Client: The target is a polymerase nucleotidyl transferase domain-containing protein from Nocardioides: MTGKRARVLEPETFSGAGPRAEALLRHRDEVLDVVQSYGGRDVHVFGSVARGTDHDGSDIDLVFFEDRPVSLLASLWMHRQLNEILGASVDVFAAGELPPRTLDAIAPDAVLL

The starting antibody Fv, numbered sequentially along its heavy (HC) and light (LC) chains, is: VH: EVQLQQSGTVLARPGTSVKMSCKASGYTSRYDEIHWVKQRPGQGLEWIGSIFPSINVINYKQKFKGKAKLTAVTSASTAYMEVNSLTNEDSAVYYCTRNDVLTQLSYWGQGTLVTVSA VL: DIQMTQTTSSLSASLGDRVTIGCRASQDIDIYLNWYQQKPDGAVRLLIYYADNLASGVPSRFSGSGSGTHFSLTISNLEQEDIGTYFCHQDDGTVATFGSGTKLEIK

In silico complex, binder last:
């Protein structure tokens, strides 16, 4: 199966200040290492954490880029590992998995981790 | 196996609102995107909009912005659509569908018939 | 919005025939074209996703092809259960759109 259309996101570096943003920044290198171990790169934050409106109940929303499709099993393990590292609900997506309209909708908020 | 059960037939007066539901039975996924589709009698399928609950992304076709409102309650595996300011043009069957963006599995509900008459 | 054109509104064929239904997009949508079947009772199911991938549970006599702006759905060895209306659907833009549909009847 050929991969879904991937898009280049905004290249700004993440610097949020809310409680989820602080957790994400504290564990930044661990998050990047986990994603890289499954073949991902260029992790971006989007949603409330990227906008600076996160609170103690907020999800952490991440999107990364891949050169090859990430398997279903790898996606589930990555999700589990990131939830454990960050102590929060994490939604993590490969850019190629998202419908183009969804990727376009998150792009204005997306910030490079 | 996922089955989508939509709420029952609605008989409504012009100017009122209707809120219809789409409940999934069985296992659902954080990768589900829910779409709503309108079909008037003898007509084709018209996309209304979509909601991606896990990341809170909502998209509407322009003509339905302000007309339809999409929401979801993930803990109940239920999506909702509210259509306001009903007119005869809103008389249609409304379908919901859940599409898993990772696996491409797609499930459709049976449709909700809405009839608007004076 | 991306317009999807199905020039054939209805089509009549015999059991066992090979049938091809076309669809054209108003702009390049790469492979992001899906095919849906609506049965006479109104039930809808996905047949083909991303131009040529067969959806789960769909018989192999269905196949899709195309990319860019021109796409087709082919049904080999037409069966009675294939009666219905076939819609192409694009999912490349912010707004998804359906073609007008092609109604298939068995004579």
């Amino acid at each position: 199966m050929t991969g879904k259309r991937a898009r280049v996101l905004e290249p700004e570096t993440f610097s949020g200040a809310g409680p989820r943003a602080e957790a994400l920044l504290r564990h930044r290198d661990e998050v990047l290492d986990v994603v890289q171990s499954y073949g991902g790169r260029d992790v971006h934050v989007f949603g409330s954490v990227a906008r600076g409106t996160d609170h103690d109940g907020s999800d952490i929303d991440l999107v990364f880029f891949e050169d090859r499709p990430v398997s279903l099993l790898a996606s589930l393990w990555m999700h589990r590992q990131l939830n454990e590292i960050l102590g929060a609900s994490v939604d993590v997506f490969a850019a190629g998995e998202l419908p183009p309209r969804t990727l376009d909708a998150i792009a204005p908020d997306a910030v490079l981790l | 196996e996922v089955q989508l059960q939509q709420s029952g037939t609605v008989l409504a007066r012009p100017g009122t609102s209707v809120k219809m539901s789409c409940k999934a039975s069985g296992y659902t996924s954080r990768y589900d995107e829910i779409h709503w589709v309108k079909q008037r009698p003898g007509q084709g399928l018209e996309w209304i909009g979509s909601i991606f609950p896990s990341i809170n992304v909502i998209n509407y076709k322009q003509k339905f912005k302000g007309k339809a409102k999409l929401t979801a309650v993930t803990s109940a595996s239920t999506a909702y659509m509210e259509v306001n300011s009903l007119t005869n043009e809103d008389s249609a069957v409304y379908y919901c569908t859940r599409n898993d963006v990772l696996t491409q599995l797609s499930y459709w509900g049976q449709g909700t018939l809405v009839t608007v008459s004076a | 919005d991306i317009q999807m054109t199905q020039t054939t509104s209805s089509l009549s064929a015999s059991l066992g025939d090979r049938v091809t239904i076309g669809c054209r997009a108003s702009q390049d949508i790469d492979i992001y074209l899906n095919w849906y079947q609506q049965k006479p009772d109104g039930a809808v199911r996905l047949l083909i996703y991303y131009a040529d991938n067969l959806a789960s549970g769909v018989p192999s006599r269905f196949s899709g092809s195309g990319s860019g702006t021109h796409f087709s759905l082919t049904i080999s060895n037409l069966e009675q259960e294939d009666i219905g209306t076939y819609f192409c659907h694009q999912d490349d833009g912010t707004v998804a759109t359906f073609g007008s549909g092609t109604k298939l009847e068995i004579k």

Consultant: All structures and binding outcomes here are computed, not measured.

Client: LC D92, in CDR-L3, grazes target P100. Would LC D92Y hurt the binder's grip?

Consultant: No, it is predicted to improve it, and becomes the running best. The tyrosine only brushes target R101, but LC Y32 now meets P100, and HC R30 trades its salt bridge with target D91 for a hydrogen bond to the V92 backbone. The benefit may be indirect.

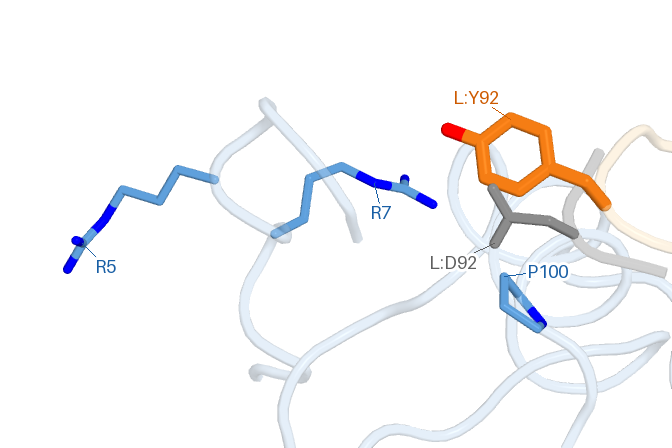
LC D92Y near target R5, R7 and P100, with the old side chain gray, the new orange and target residues blue. Here and below, any dashes link polar atoms that lie close in one sampled model; the text follows the consensus of the predictions, so the two can differ.

Client: HC Y31, in CDR-H1, rests against target F93. With HC Y31H, is binding tightened or loosened?

Consultant: Loosened, by the look of the prediction. Histidine still meets F93, but HC R30 loses its backbone bond and HC F52 leaves target L98. The smaller, more polar ring may support this patch less well.

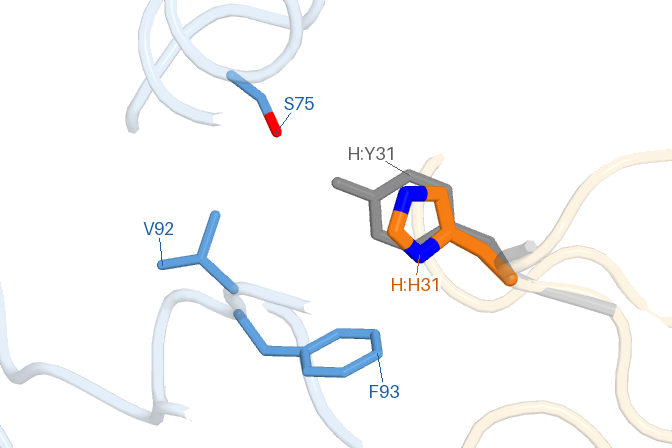
HC Y31H beside target S75, V92 and F93.

Client: My colleague thinks HC Y31M, at that same F93 contact, binds more poorly than the running best. Is that true?

Consultant: Yes, the prediction agrees. Methionine keeps F93, yet the same neighboring contacts disappear, suggesting that hydrophobicity alone cannot replace tyrosine.

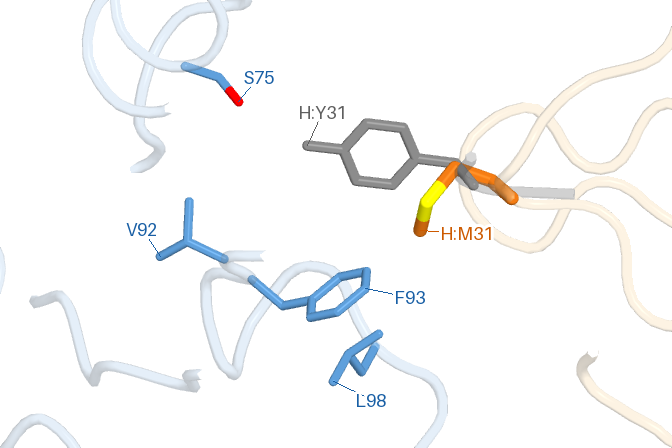
HC Y31M with target S75, V92, F93 and L98.

Client: HC R30, in CDR-H1, lies against target H79 and bonds to the V92 backbone. Is HC R30T predicted to be the better binder?

Consultant: No, predicted worse. Threonine merely skims target D91 and F93, and is probably too short to reach arginine's partners.

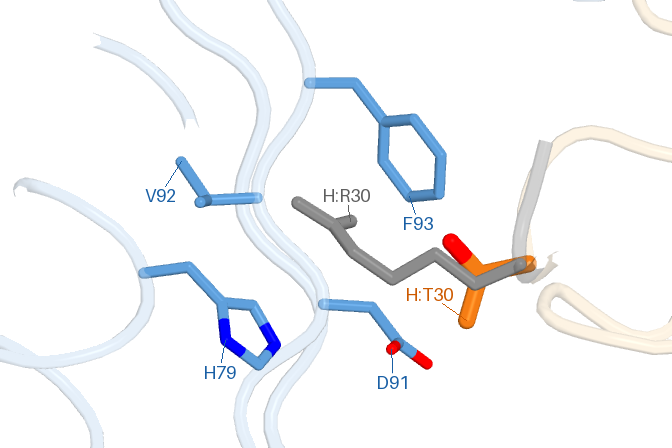
HC R30T with target H79, D91, V92 and F93.

Client: LC T94, in CDR-L3, sits against target R101. Would LC T94Q strengthen the grip?

Consultant: No, it weakens the modelled grip. Glutamine retains R101, while HC R30 loses its backbone bond. The local contacts offer no clear explanation.

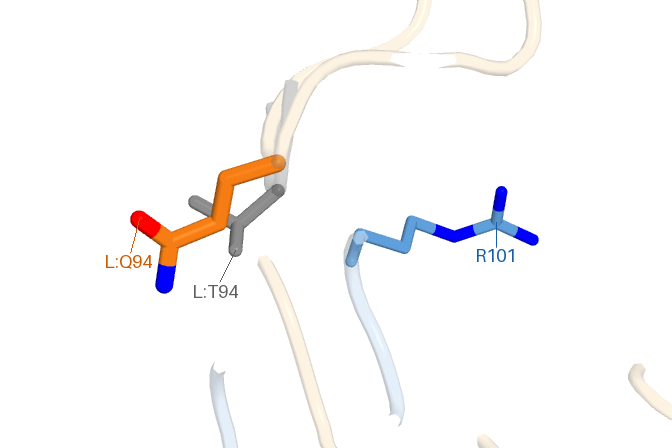
LC T94Q beside target R101.

Client: HC S54, in CDR-H2, lightly touches target D59, D61, D91 and F93. Is HC S54H a stronger binder than the running best, or a weaker one?

Consultant: Neither; it is predicted to bind equivalently, so serine stays. Histidine only grazes target D61 and D91, so neither residue seems to contribute much.

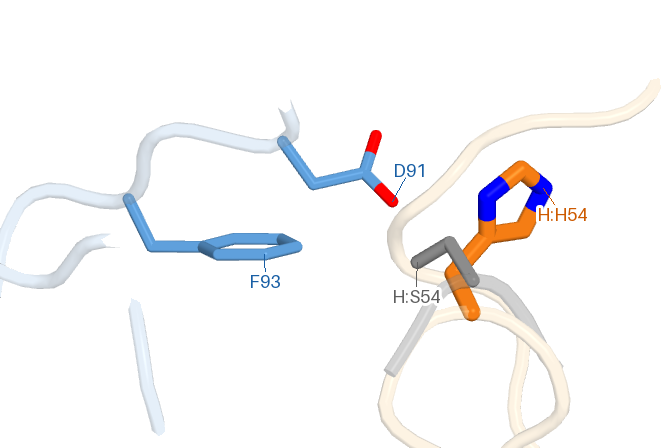
HC S54H near target D91 and F93.

Client: LC D91, in CDR-L3, forms a salt bridge with target R101. Would LC D91E hurt the grip?

Consultant: Yes, it is expected to weaken binding. The bridge survives, so charge is apparently not enough; the extra methylene may fit less comfortably.

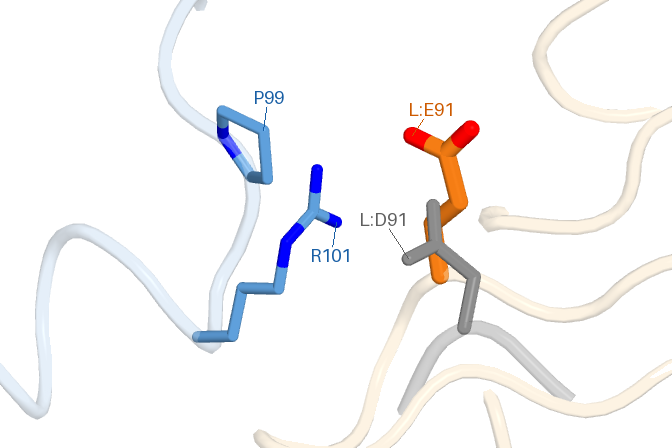
LC D91E with target P99 and R101.

Client: HC F52, in CDR-H2, nestles against target L98 and T102. Does HC F52L tighten or loosen binding?

Consultant: It loosens predicted binding greatly, and the variant cannot be placed reliably on the target. The broad aromatic ring probably supplies packing that leucine cannot.

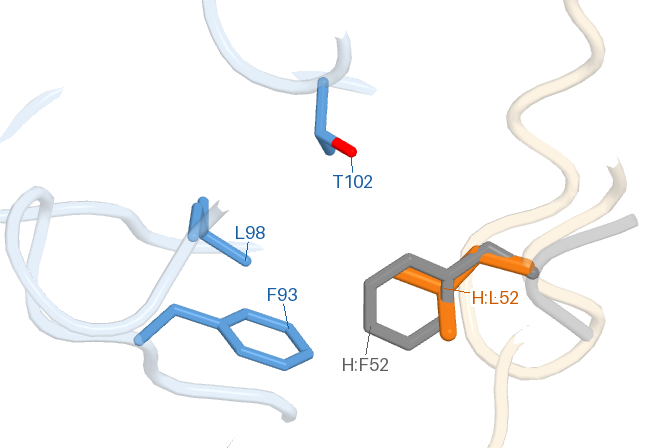
HC F52L with target F93, L98 and T102.

Client: HC R30Y replaces the arginine that meets target H79 and the V92 backbone. My colleague expects poorer binding. What is your opinion?

Consultant: Much poorer, according to the prediction. Tyrosine hydrogen-bonds to H79 and lies against it and target D91, but lacks the backbone bond. Arginine's flexible reach and positive charge may both matter beside this acidic residue.

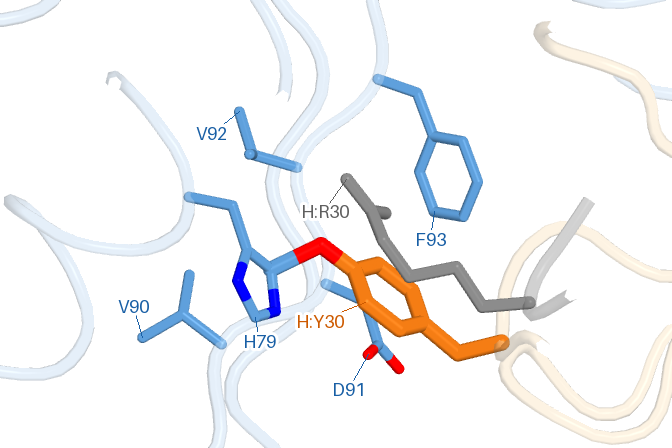
HC R30Y among target H79, D91, V92 and F93.

Client: Back at LC T94, which contacts target R101, is LC T94W predicted to bind better?

Consultant: No, worse. Tryptophan makes only glancing contact with R101 and A105, while HC R30 exchanges its backbone bond for target S89 and D91. The bulky ring may shift the binder without packing well itself.

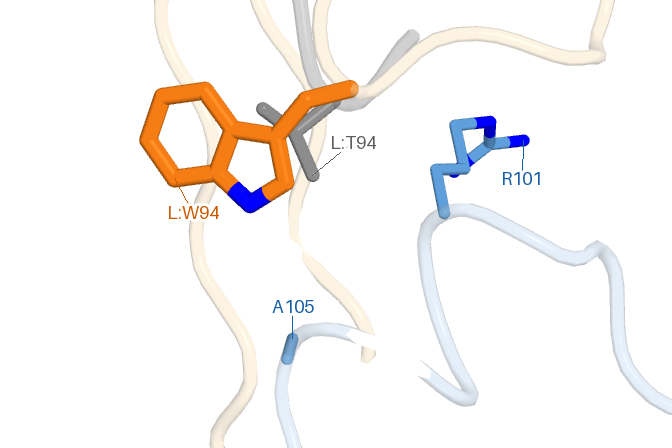
LC T94W near target R101 and A105.

Client: LC Y92 only brushes target R101. Would LC Y92N strengthen the grip?

Consultant: No, the computed grip weakens. Asparagine grazes target P100, LC Y32 loses that proline, and HC R30 returns to target D91. This resembles the starting arrangement, suggesting that tyrosine helps set how the binder sits.

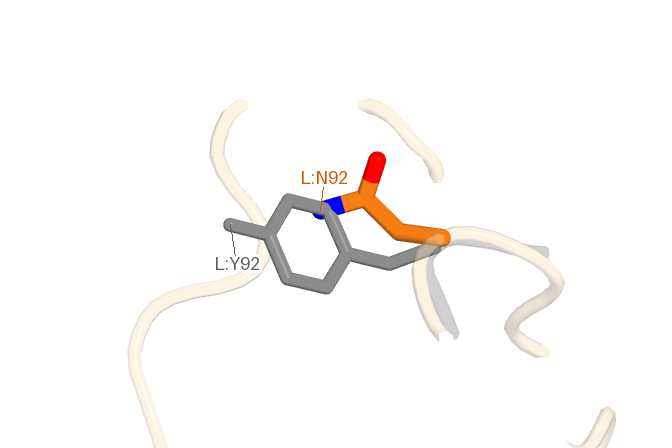
LC Y92N, with the old binder laid onto the new pose.

Client: LC T94I also replaces the threonine against target R101. Which describes it better, stronger or weaker?

Consultant: Stronger in the prediction, and it joins LC D92Y in the running best. Isoleucine settles against target D104 and A105, and LC D91 adds packing with R101. A compact, branched hydrophobe seems to suit this helix better than polar glutamine or bulky tryptophan.

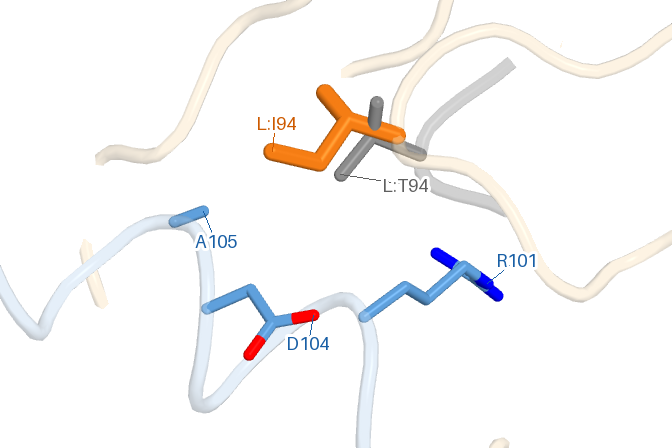
LC T94I with target R101, D104 and A105.

Client: HC V101, in CDR-H3, rests on target P99. Would HC V101L hurt the grip?

Consultant: Yes, predicted binding falls sharply. Leucine keeps P99, but LC D91 loses its packing with R101, and LC I94 loses A105. The larger side chain may nudge the target helix away from the light chain.

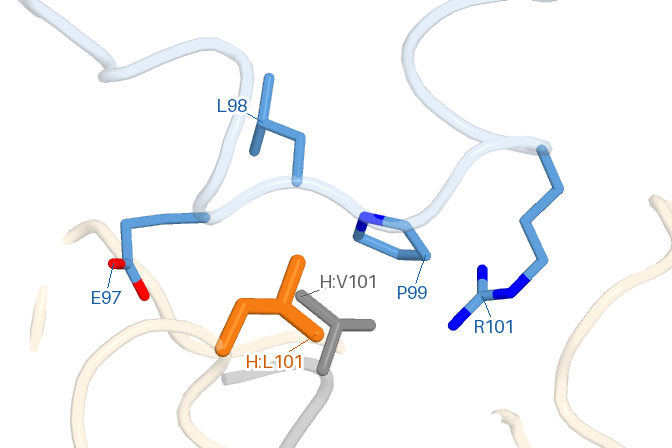
HC V101L with target E97, L98, P99 and R101.

Client: LC I31, in CDR-L1, has no consistent contact with the target. With LC I31Q, is binding tightened or loosened?

Consultant: Loosened, as modelled. Glutamine has no lasting contact either, but LC D91 loses its salt bridge to target R101. Isoleucine perhaps helps position the neighboring loops.

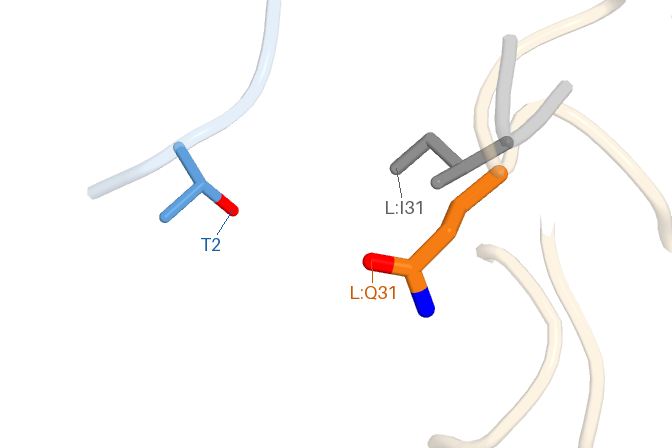
LC I31Q near target T2.

Client: HC Y31 now lies against target F93 and E97 and hydrogen-bonds to E97. Is my colleague correct that HC Y31H binds more poorly than this running best?

Consultant: Yes, that is again the prediction. Histidine keeps only F93, probably lacking the reach of tyrosine's hydroxyl toward E97. Other binder contacts with target V92, L98 and D104 also go.

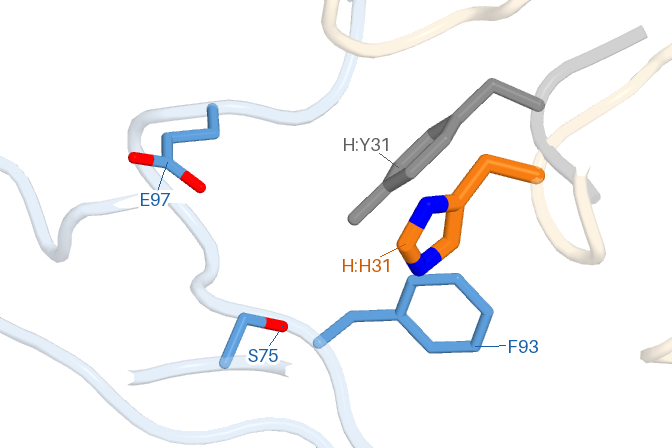
HC Y31H with target S75, F93 and E97.

Client: LC Y92 now skims target R5 and R101. Is the reversion LC Y92D predicted to be the better binder?

Consultant: No, predicted far worse, with no dependable bound arrangement. Both aspartate and asparagine fall short of tyrosine, so the ring seems to matter more than its faint contacts suggest.

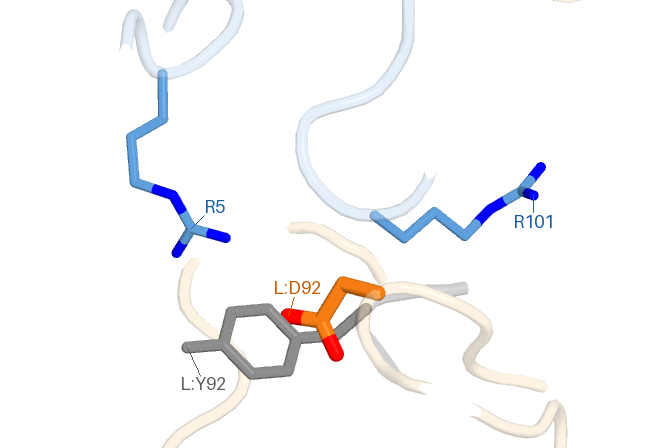
LC Y92D laid onto the earlier design's pose, with target R5 and R101.

Client: HC V57, in CDR-H2, just reaches target A105 and I106. Would HC V57L strengthen the grip?

Consultant: Yes, it strengthens predicted binding and is carried forward. Leucine packs against A105, and HC R30 gains packing and a hydrogen bond with target H79. The extra length probably closes a small gap.

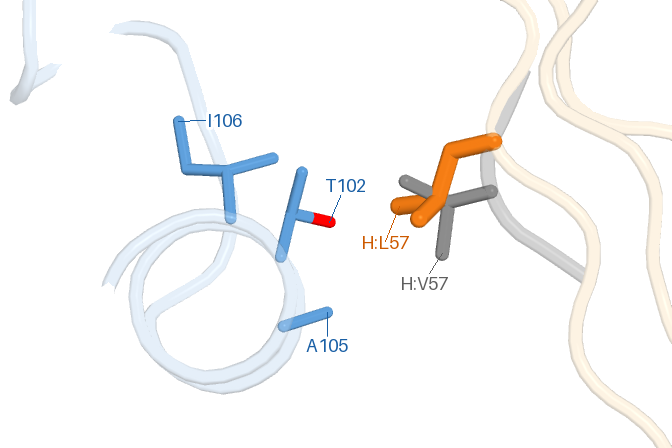
HC V57L with target T102, A105 and I106.

Client: Which design is best overall?

Consultant: The one with the substitutions LC D92Y, LC T94I and HC V57L. Its interface is confidently modelled, and it is predicted to bind far better than the start: VH: EVQLQQSGTVLARPGTSVKMSCKASGYTSRYDEIHWVKQRPGQGLEWIGSIFPSINLINYKQKFKGKAKLTAVTSASTAYMEVNSLTNEDSAVYYCTRNDVLTQLSYWGQGTLVTVSA VL: DIQMTQTTSSLSASLGDRVTIGCRASQDIDIYLNWYQQKPDGAVRLLIYYADNLASGVPSRFSGSGSGTHFSLTISNLEQEDIGTYFCHQDYGIVATFGSGTKLEIK

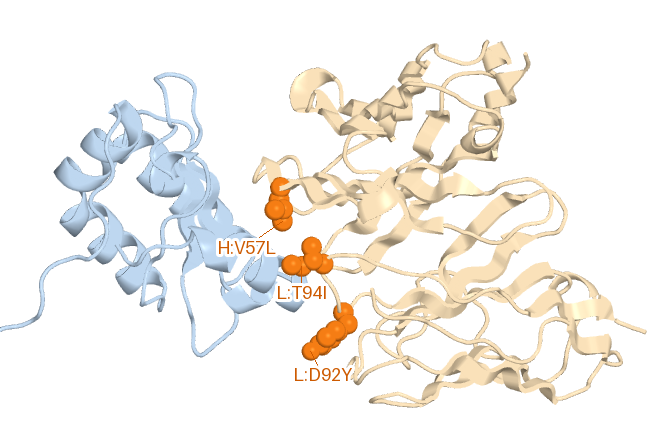
The final complex, with the target pale blue, the binder pale orange and the changed side chains as orange spheres.

Client: What does this target want from a binder?

Consultant: The predictions favor acidic partners for target R101, supplied by HC E33 and LC D91, with aspartate preferred at the latter. Further along that helix, they favor medium-sized hydrophobes, LC I94 and HC L57, around A105. Target L98 and T102 suit aromatic HC F52, P99 suits small HC V101, and P100 is covered by LC Y32.

Around target F93, they favor long, cationic HC R30, which bonds to S75, H79 and the V92 backbone, and HC Y31, which also reaches E97. HC I55 and HC L102 add packing, though no variant tests them. LC Y92 and LC I31 appear worth keeping despite little direct contact.

The predictions argue against giving up the large rings at HC 31, HC 52 and LC 92, replacing HC R30, lengthening HC V101 or LC D91, and placing glutamine or tryptophan at LC 94.